Q: The target is the manganese transport regulator from Bacillaceae: MERGAYSVVSPSEERYLEEIYYQVLENGYARISHIAKSLNVGVPSASRMAGRLSSQGYLDYEPYGIINLTKKGFAIGRELERNHKVLENFFRLVKLEEALIQQEVKNIEHHISSEAVGKIKAYLEMHTKMKS

The starting binder is a nanobody, numbered sequentially along its chain: EVQLVESGGGVVQPGGSLRLSCAASGFVFKYHDMYWYRQAAGIERELIATIKEDGGTDYVDSVKGRFTISRDNSENTMYLQMNSLRAEDTGLYYCARDRPFYSGKMYWGQGTLVTVSS

Here is the predicted structure of the unmutated complex.
Amino acid sequence: MERGAYSVVSPSEERYLEEIYYQVLENGYARISHIAKSLNVGVPSASRMAGRLSSQGYLDYEPYGIINLTKKGFAIGRELERNHKVLENFFRLVKLEEALIQQEVKNIEHHISSEAVGKIKAYLEMHTKMKS
Amino acid sequence: EVQLVESGGGVVQPGGSLRLSCAASGFVFKYHDMYWYRQAAGIERELIATIKEDGGTDYVDSVKGRFTISRDNSENTMYLQMNSLRAEDTGLYYCARDRPFYSGKMYWGQGTLVTVSS
């Protein structure tokens, strides 16, 4: 059943997967304590969300708070990163101050559909002659 | 800590070839898109080649057909094979990696100098 252009994970789940993806890319793994600190949430909350994401097949939750991404989780993180960059470039095109761009992207990135981001990307490519 | 170390630059005659290497450490190399930039004197750095984590490549028109970017994930190394070199290829060549979620911020190597002169 097609569910349209909206993500199959919640905005809160996306926030966690995005942070986990970032840490995995930088360090090769993520830690519950580091995720909690980065997202400014309690460790028990981060642990519960990691357990939920693991049961959904997005990450492997290992002893001592070590987390890695499954292939499925990595794919979502990659899509989130690409969408984040599209939104950044859109705000840059419309001359939003650099200091505000990251905050504005973070405010909306988990509440905009993949279809809408795709339209923005197409607009950017047409107007900036982005090289492929 | 992210480190990118370029090597393989030197002096070469027009029409010659060089192979640049970028040794990467401090991150999981295979997960990252990687880039070659160059900077001629008095000009801003320009992107010349990209290699994605899945192996896909892209080039600016001025180097297409002459330069080949490649990677060896088992050696954490990216390469730039430069053939049919021209005087306008002279410059400082940088290996780069972007930051996830920060498209305006790059990690840079120190650069390796390529001089094409007769």
């Amino acid at each position: 059943m097609e569910r349209g252009a909206y993500s199959v994970v919640s905005p809160s789940e996306e926030r966690y997967l995005e942070e986990i993806y970032y840490q995995v890319l930088e360090n090769g793994y993520a830690r519950i304590s580091h995720i909690a600190k980065s997202l400014n949430v309690g460790v028990p909350s981060a642990s519960r969300m990691a357990g939920r994401l693991s049961s959904q097949g997005y990450l492997d939750y290992e002893p001592y708070g070590i987390i890695n991404l499954t292939k499925k989780g990595f794919a979502i993180g990659r899509e989130l990163e690409r969408n984040h960059k599209v939104l950044e470039n859109f705000f840059r095109l419309v001359k939003l101050e650099e200091a505000l761009i990251q905050q504005e992207v973070k405010n909306i990135e988990h509440h905009i559909s993949s279809e809408a981001v795709g339209k923005i990307k197409a607009y950017l490519e047409m107007h900036t002659k982005m090289k492929s | 800590e992210v480190q990118l170390v370029e090597s393989g630059g030197g002096v070469v005659q027009p029409g010659g070839s060089l192979r640049l290497s970028c040794a990467a450490s401090g991150f999981v190399f295979k997960y990252h898109d990687m880039y070659w930039y160059r900077q001629a004197a008095g000009i801003e750095r320009e992107l010349i080649a990209t290699i994605k984590e899945d192996g896909g490549t892209d080039y600016v028109d001025s180097v297409k057909g002459r330069f080949t970017i490649s990677r060896d994930n088992s050696e954490n190394t990216m390469y730039l094979q430069m053939n049919s070199l021209r005087a306008e290829d002279t410059g400082l060549y940088y290996c780069a990696r972007d930051r996830p979620f920060y498209s305006g911020k790059m990690y840079w190597g120190q650069g390796t100098l390529v001089t094409v002169s007769s």

A: All structures and outcomes here come from computation, not from experiment.

Q: The binder's Tyr31, in CDR1, rests against the target's Val24, Leu25 and Phe74. Is p.Tyr31Gly likely to be harmful to binding?

A: Yes, likely very harmful. The candidate cannot be placed reliably on the target, so its contacts are unknown. Glycine has no side chain, which presumably leaves this hydrophobic patch uncovered and loosens the loop.

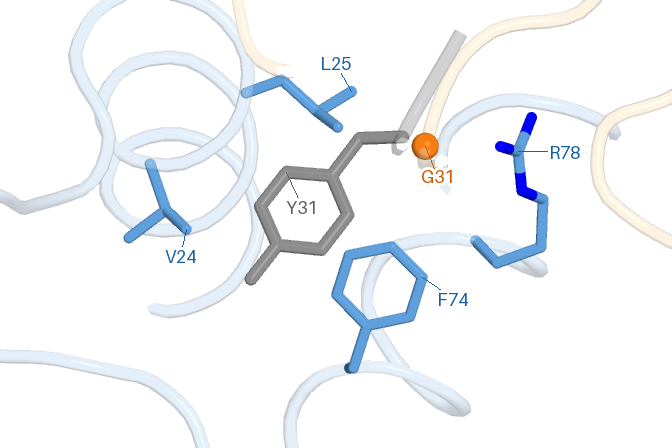
The p.Tyr31Gly swap, with the old residue in gray, the new in orange and the target's Val24, Leu25, Phe74 and Arg78 in blue. Dashes in these pictures mark polar contacts in a single prediction; the discussion ignores those that don't recur across predictions.

Q: In CDR3, Ser103 hydrogen-bonds to the target's Glu88 through both backbone and side chain. Briefly: p.Ser103Tyr and binding?

A: It is predicted to impair it. No dependable bound arrangement emerges. A bulky ring probably cannot put its hydroxyl where serine's sits, close against the target helix.

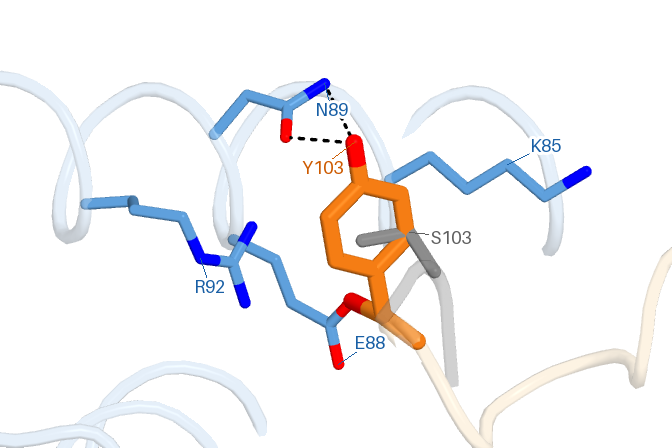
The p.Ser103Tyr swap, with the target's Lys85, Glu88, Asn89 and Arg92.

Q: Pro100, also in CDR3, lies against the target's Tyr22 and Leu25. How does the p.Pro100Tyr candidate bind compared with the running best?

A: It is expected to bind more weakly, and its position on the target is uncertain. Proline may both fit this surface and stiffen the loop in a way tyrosine cannot.

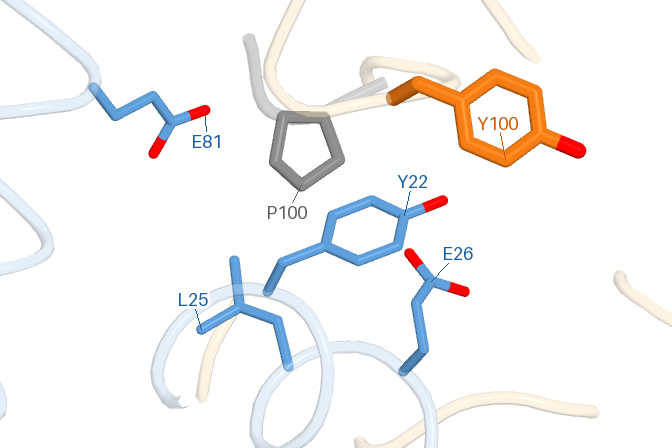
The p.Pro100Tyr swap, with the target's Tyr22, Leu25, Glu26 and Glu81.

Q: Its neighbor Phe101 nestles among the target's Glu18, Tyr21, Tyr22, Glu81 and His84, with backbone hydrogen bonds to the target's His84 and Gln102. Does p.Phe101Tyr leave binding unchanged?

A: No, predicted binding drops sharply. There is no trustworthy model of this complex, but the swap adds only a hydroxyl, suggesting a pocket with no room or partner for it.

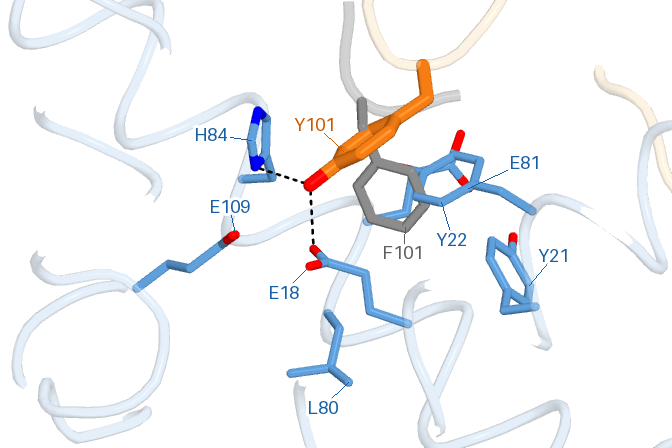
The p.Phe101Tyr swap, with target residues including Glu18, Tyr21, Tyr22, Glu81 and His84.

Q: Asp58, in CDR2, makes no lasting contact with the target. Rank p.Asp58Asn against the running best: which binds more strongly?

A: Neither; they look equivalent in the predictions. Asparagine finds no steady partner either, so the charge here seems to matter little. The starting design remains the running best.

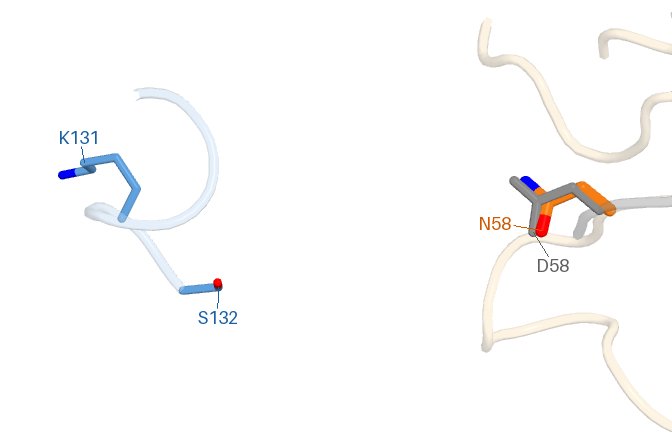
The p.Asp58Asn swap, with the target's Lys131 and Ser132.

Q: Asp98, in CDR3, forms a salt bridge with the target's Lys85 but sits near the target's similarly charged Glu81. Would p.Asp98Glu likely compromise the binder's hold?

A: Unlikely; the hold is predicted to tighten greatly, making this the running best. Glu98 keeps the bridge and no longer crowds Glu81. Its extra length probably lets it reach the lysine while escaping the repulsion.

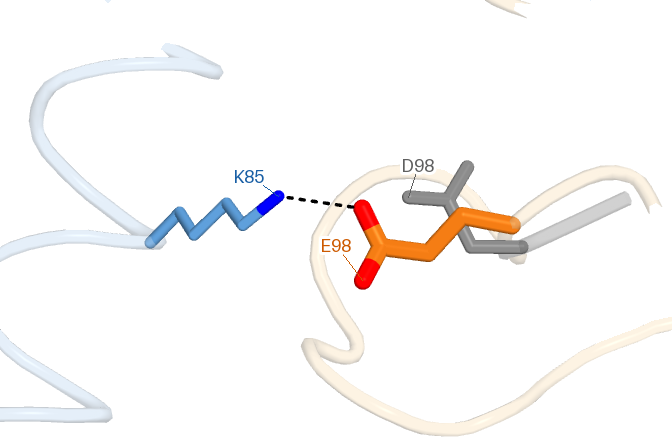
The p.Asp98Glu swap, with the target's Lys85.

Q: His32, in CDR1, touches the target's Leu25 and hydrogen-bonds to its backbone. Is p.His32Leu likely to be harmful to binding?

A: Yes, the predicted harm is large. Leucine still touches Leu25, and the binder's Val28 now meets the target's Gly28, but the hydrogen bond is gone. Nonpolar contact apparently cannot replace that polar anchor.

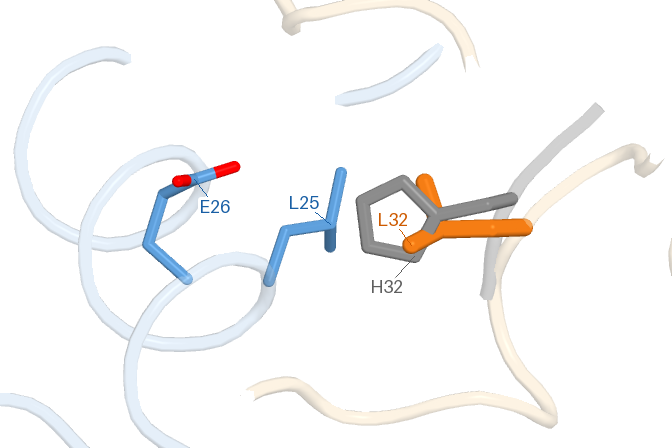
The p.His32Leu swap, with the target's Leu25 and Glu26.

Q: The binder's Tyr102, in CDR3, leans on the target's Gln102. Briefly: p.Tyr102Asp and binding?

A: It improves predicted binding, and the swap is kept. Aspartate still touches Gln102 and adds a hydrogen bond to it, though it lies near the target's acidic Glu88. The binder's Val28 gains packing and a backbone hydrogen bond with the target's Leu25, and the binder's Phe101 reaches the target's Leu80. Phe101 loses its backbone bond to Gln102, however, and the binder's Pro100 leaves the target's Glu26. The gains seem to outweigh both these losses and the repulsion.

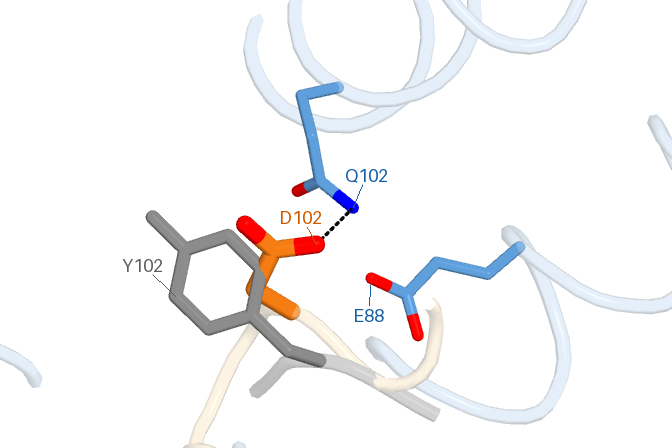
The p.Tyr102Asp swap, with the target's Glu88 and Gln102.

Q: The binder's Asp58 still has no steady partner. How does the p.Asp58Ser candidate bind compared with the running best?

A: It is predicted to bind about as well, so the running best stands. Serine also fails to engage the target, which fits a position outside the core interface.

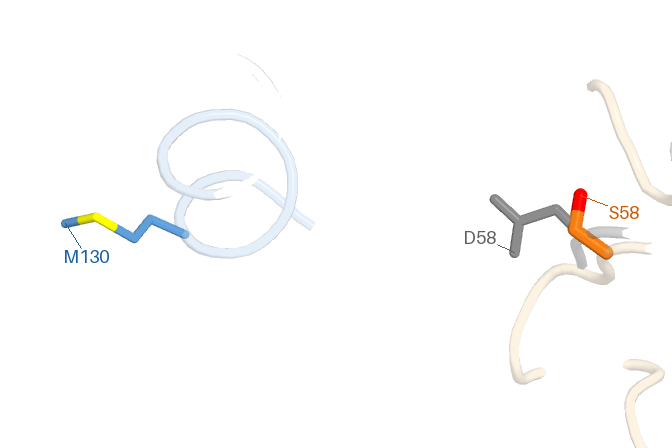
The p.Asp58Ser swap, with the target's Met130.

Q: The binder's Asp102 touches and hydrogen-bonds to the target's Gln102, close to the target's Glu88. Does p.Asp102Arg leave binding unchanged?

A: No, computed binding falls steeply. Arginine keeps the Gln102 contacts and removes the like-charge pairing, so local contacts don't explain it. Elsewhere, the binder's Val28 and Phe101 let go of the target's Leu25 and Leu80 respectively, and the binder's Pro100 returns to the target's Glu26. Aspartate may therefore help mainly through how the loops settle.

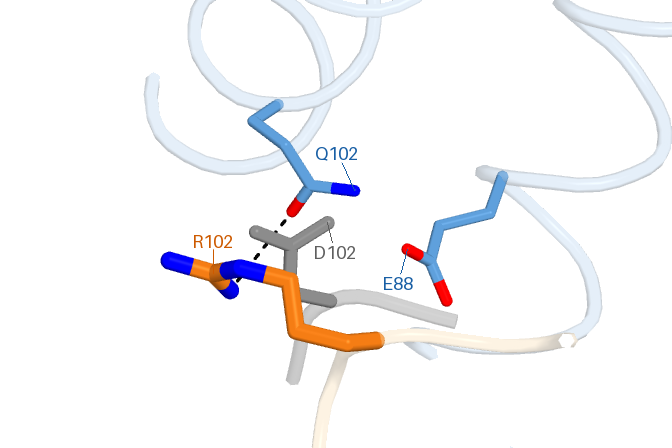
The p.Asp102Arg swap, with the target's Glu88 and Gln102.

Q: Gly104, in CDR3, only grazes the target's Arg92 and Glu98. Rank p.Gly104Ala against the running best: which binds more strongly?

A: The candidate is predicted to be stronger and becomes the running best. Alanine makes the same faint contact, while the binder's Glu53 gains a salt bridge with the target's Arg82. The benefit looks indirect, perhaps because alanine restricts the loop's flexibility.

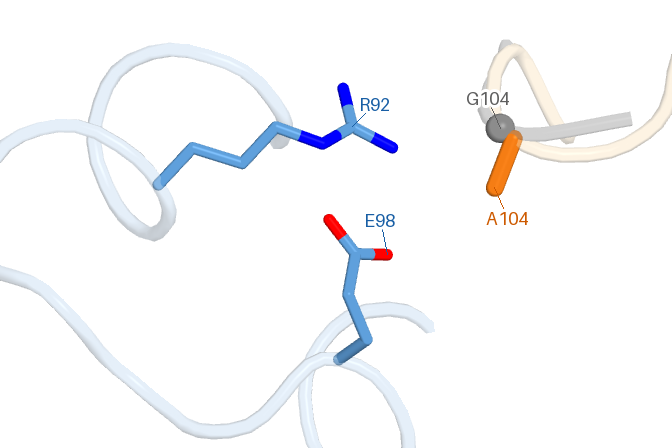
The p.Gly104Ala swap, with the target's Arg92 and Glu98.

Q: Asp33, in CDR1, now forms a salt bridge with the target's Arg82. Would p.Asp33Pro likely compromise the binder's hold?

A: Unlikely; the modelled hold stays about the same, and the swap is not carried forward. Proline makes no consistent contact. The bridge seems dispensable, possibly because the binder's Glu53 also pairs with that arginine.

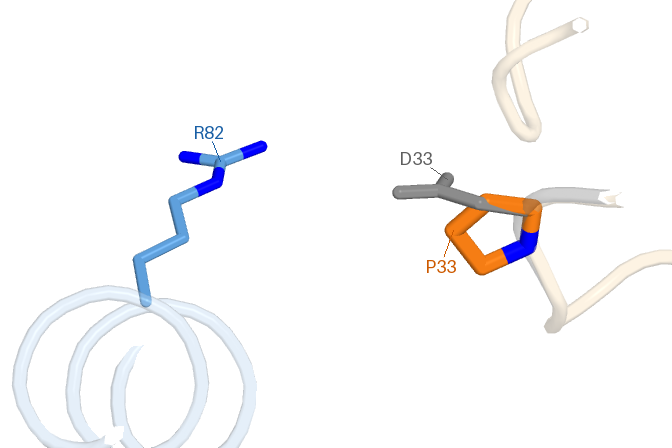
The p.Asp33Pro swap, with the target's Arg82.

Q: The binder's Asp58 remains without a regular contact. Is reversing its charge with p.Asp58Lys likely to be harmful to binding?

A: No, likely neutral, so aspartate stays. Lysine lies against the target's Met130, Lys131 and Ser132, and the binder's Leu47 and Val60 also reach Met130. These contacts involve the very end of the target chain, which may be too mobile to offer much grip.

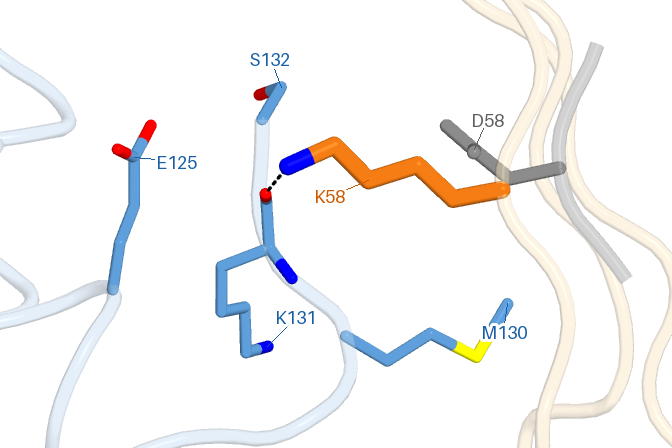
The p.Asp58Lys swap, with the target's Glu125, Met130, Lys131 and Ser132.

Q: The binder's Ser103 now touches the target's Lys85 and hydrogen-bonds to its Glu88 and Arg92. Briefly: p.Ser103Asp and binding?

A: It impairs predicted binding. Aspartate forms a salt bridge with Arg92 but trades the hydrogen bonds to Glu88 for a clash of like charges. The binder's Asp33 and Glu53 also lose their bridges to the target's arginines. Since tyrosine fares worse here too, the site seems to prefer a small, uncharged hydrogen-bond donor.

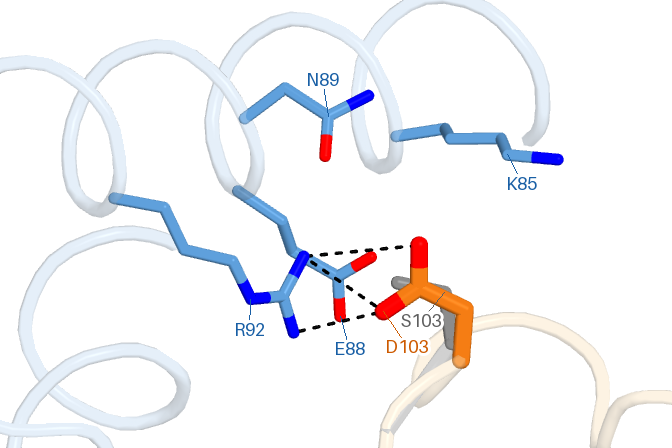
The p.Ser103Asp swap, with the target's Lys85, Glu88, Asn89 and Arg92.

Q: Glu53, in CDR2, forms salt bridges with the target's Arg78 and Arg82. How does the p.Glu53Tyr candidate bind compared with the running best?

A: It is expected to bind much the same, so glutamate stays. Tyrosine rests against Arg78, and the backbone of the binder's Tyr31 gains a hydrogen bond to that arginine. These contacts may offset the lost bridges, including the one from the binder's Asp33 to Arg82.

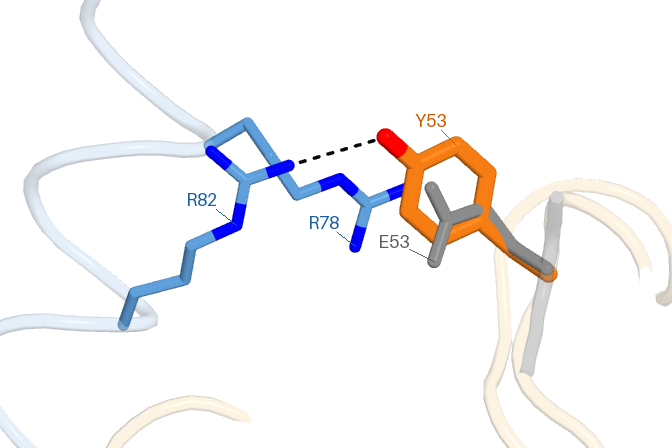
The p.Glu53Tyr swap, with the target's Arg78 and Arg82.

Q: Which candidate ranks highest overall?

A: The one carrying p.Asp98Glu/p.Tyr102Asp/p.Gly104Ala, which has a confidently modelled interface and is predicted to bind far better than the start. Its sequence is: EVQLVESGGGVVQPGGSLRLSCAASGFVFKYHDMYWYRQAAGIERELIATIKEDGGTDYVDSVKGRFTISRDNSENTMYLQMNSLRAEDTGLYYCARERPFDSAKMYWGQGTLVTVSS

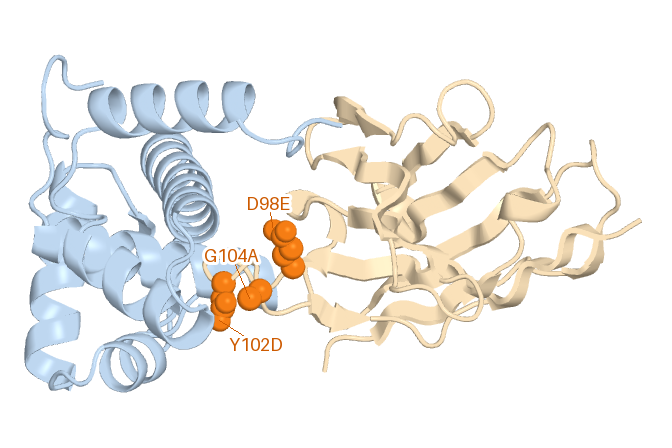
The whole complex, with the target in pale blue, the binder in pale orange and the side chains of p.Asp98Glu/p.Tyr102Asp/p.Gly104Ala as orange spheres.

Q: What does this target want from a binder?

A: The predictions favor a close fit of CDR1 and CDR3 against its helices. In CDR1, that means a large side chain like Tyr31 over the hydrophobic patch around the target's Leu25, and a hydrogen-bonding one like His32 at that leucine's backbone. In CDR3, it means compact Pro100, the plain aromatic ring of Phe101, and small, polar Ser103 facing the target's Glu88.

They also favor an acid at binder position 98 long enough to reach the target's Lys85 while clearing its Glu81, along with aspartate at binder position 102 and alanine at 104, both of which may help seat the loops. Binder positions 33, 53 and 58 tolerate the swaps tried, so a contact gained or lost need not change predicted binding.

On the binder, the predictions argue against removing the side chain at 31, losing the hydrogen bond at 32, and placing tyrosine at 100, 101 or 103, arginine at 102 or aspartate at 103.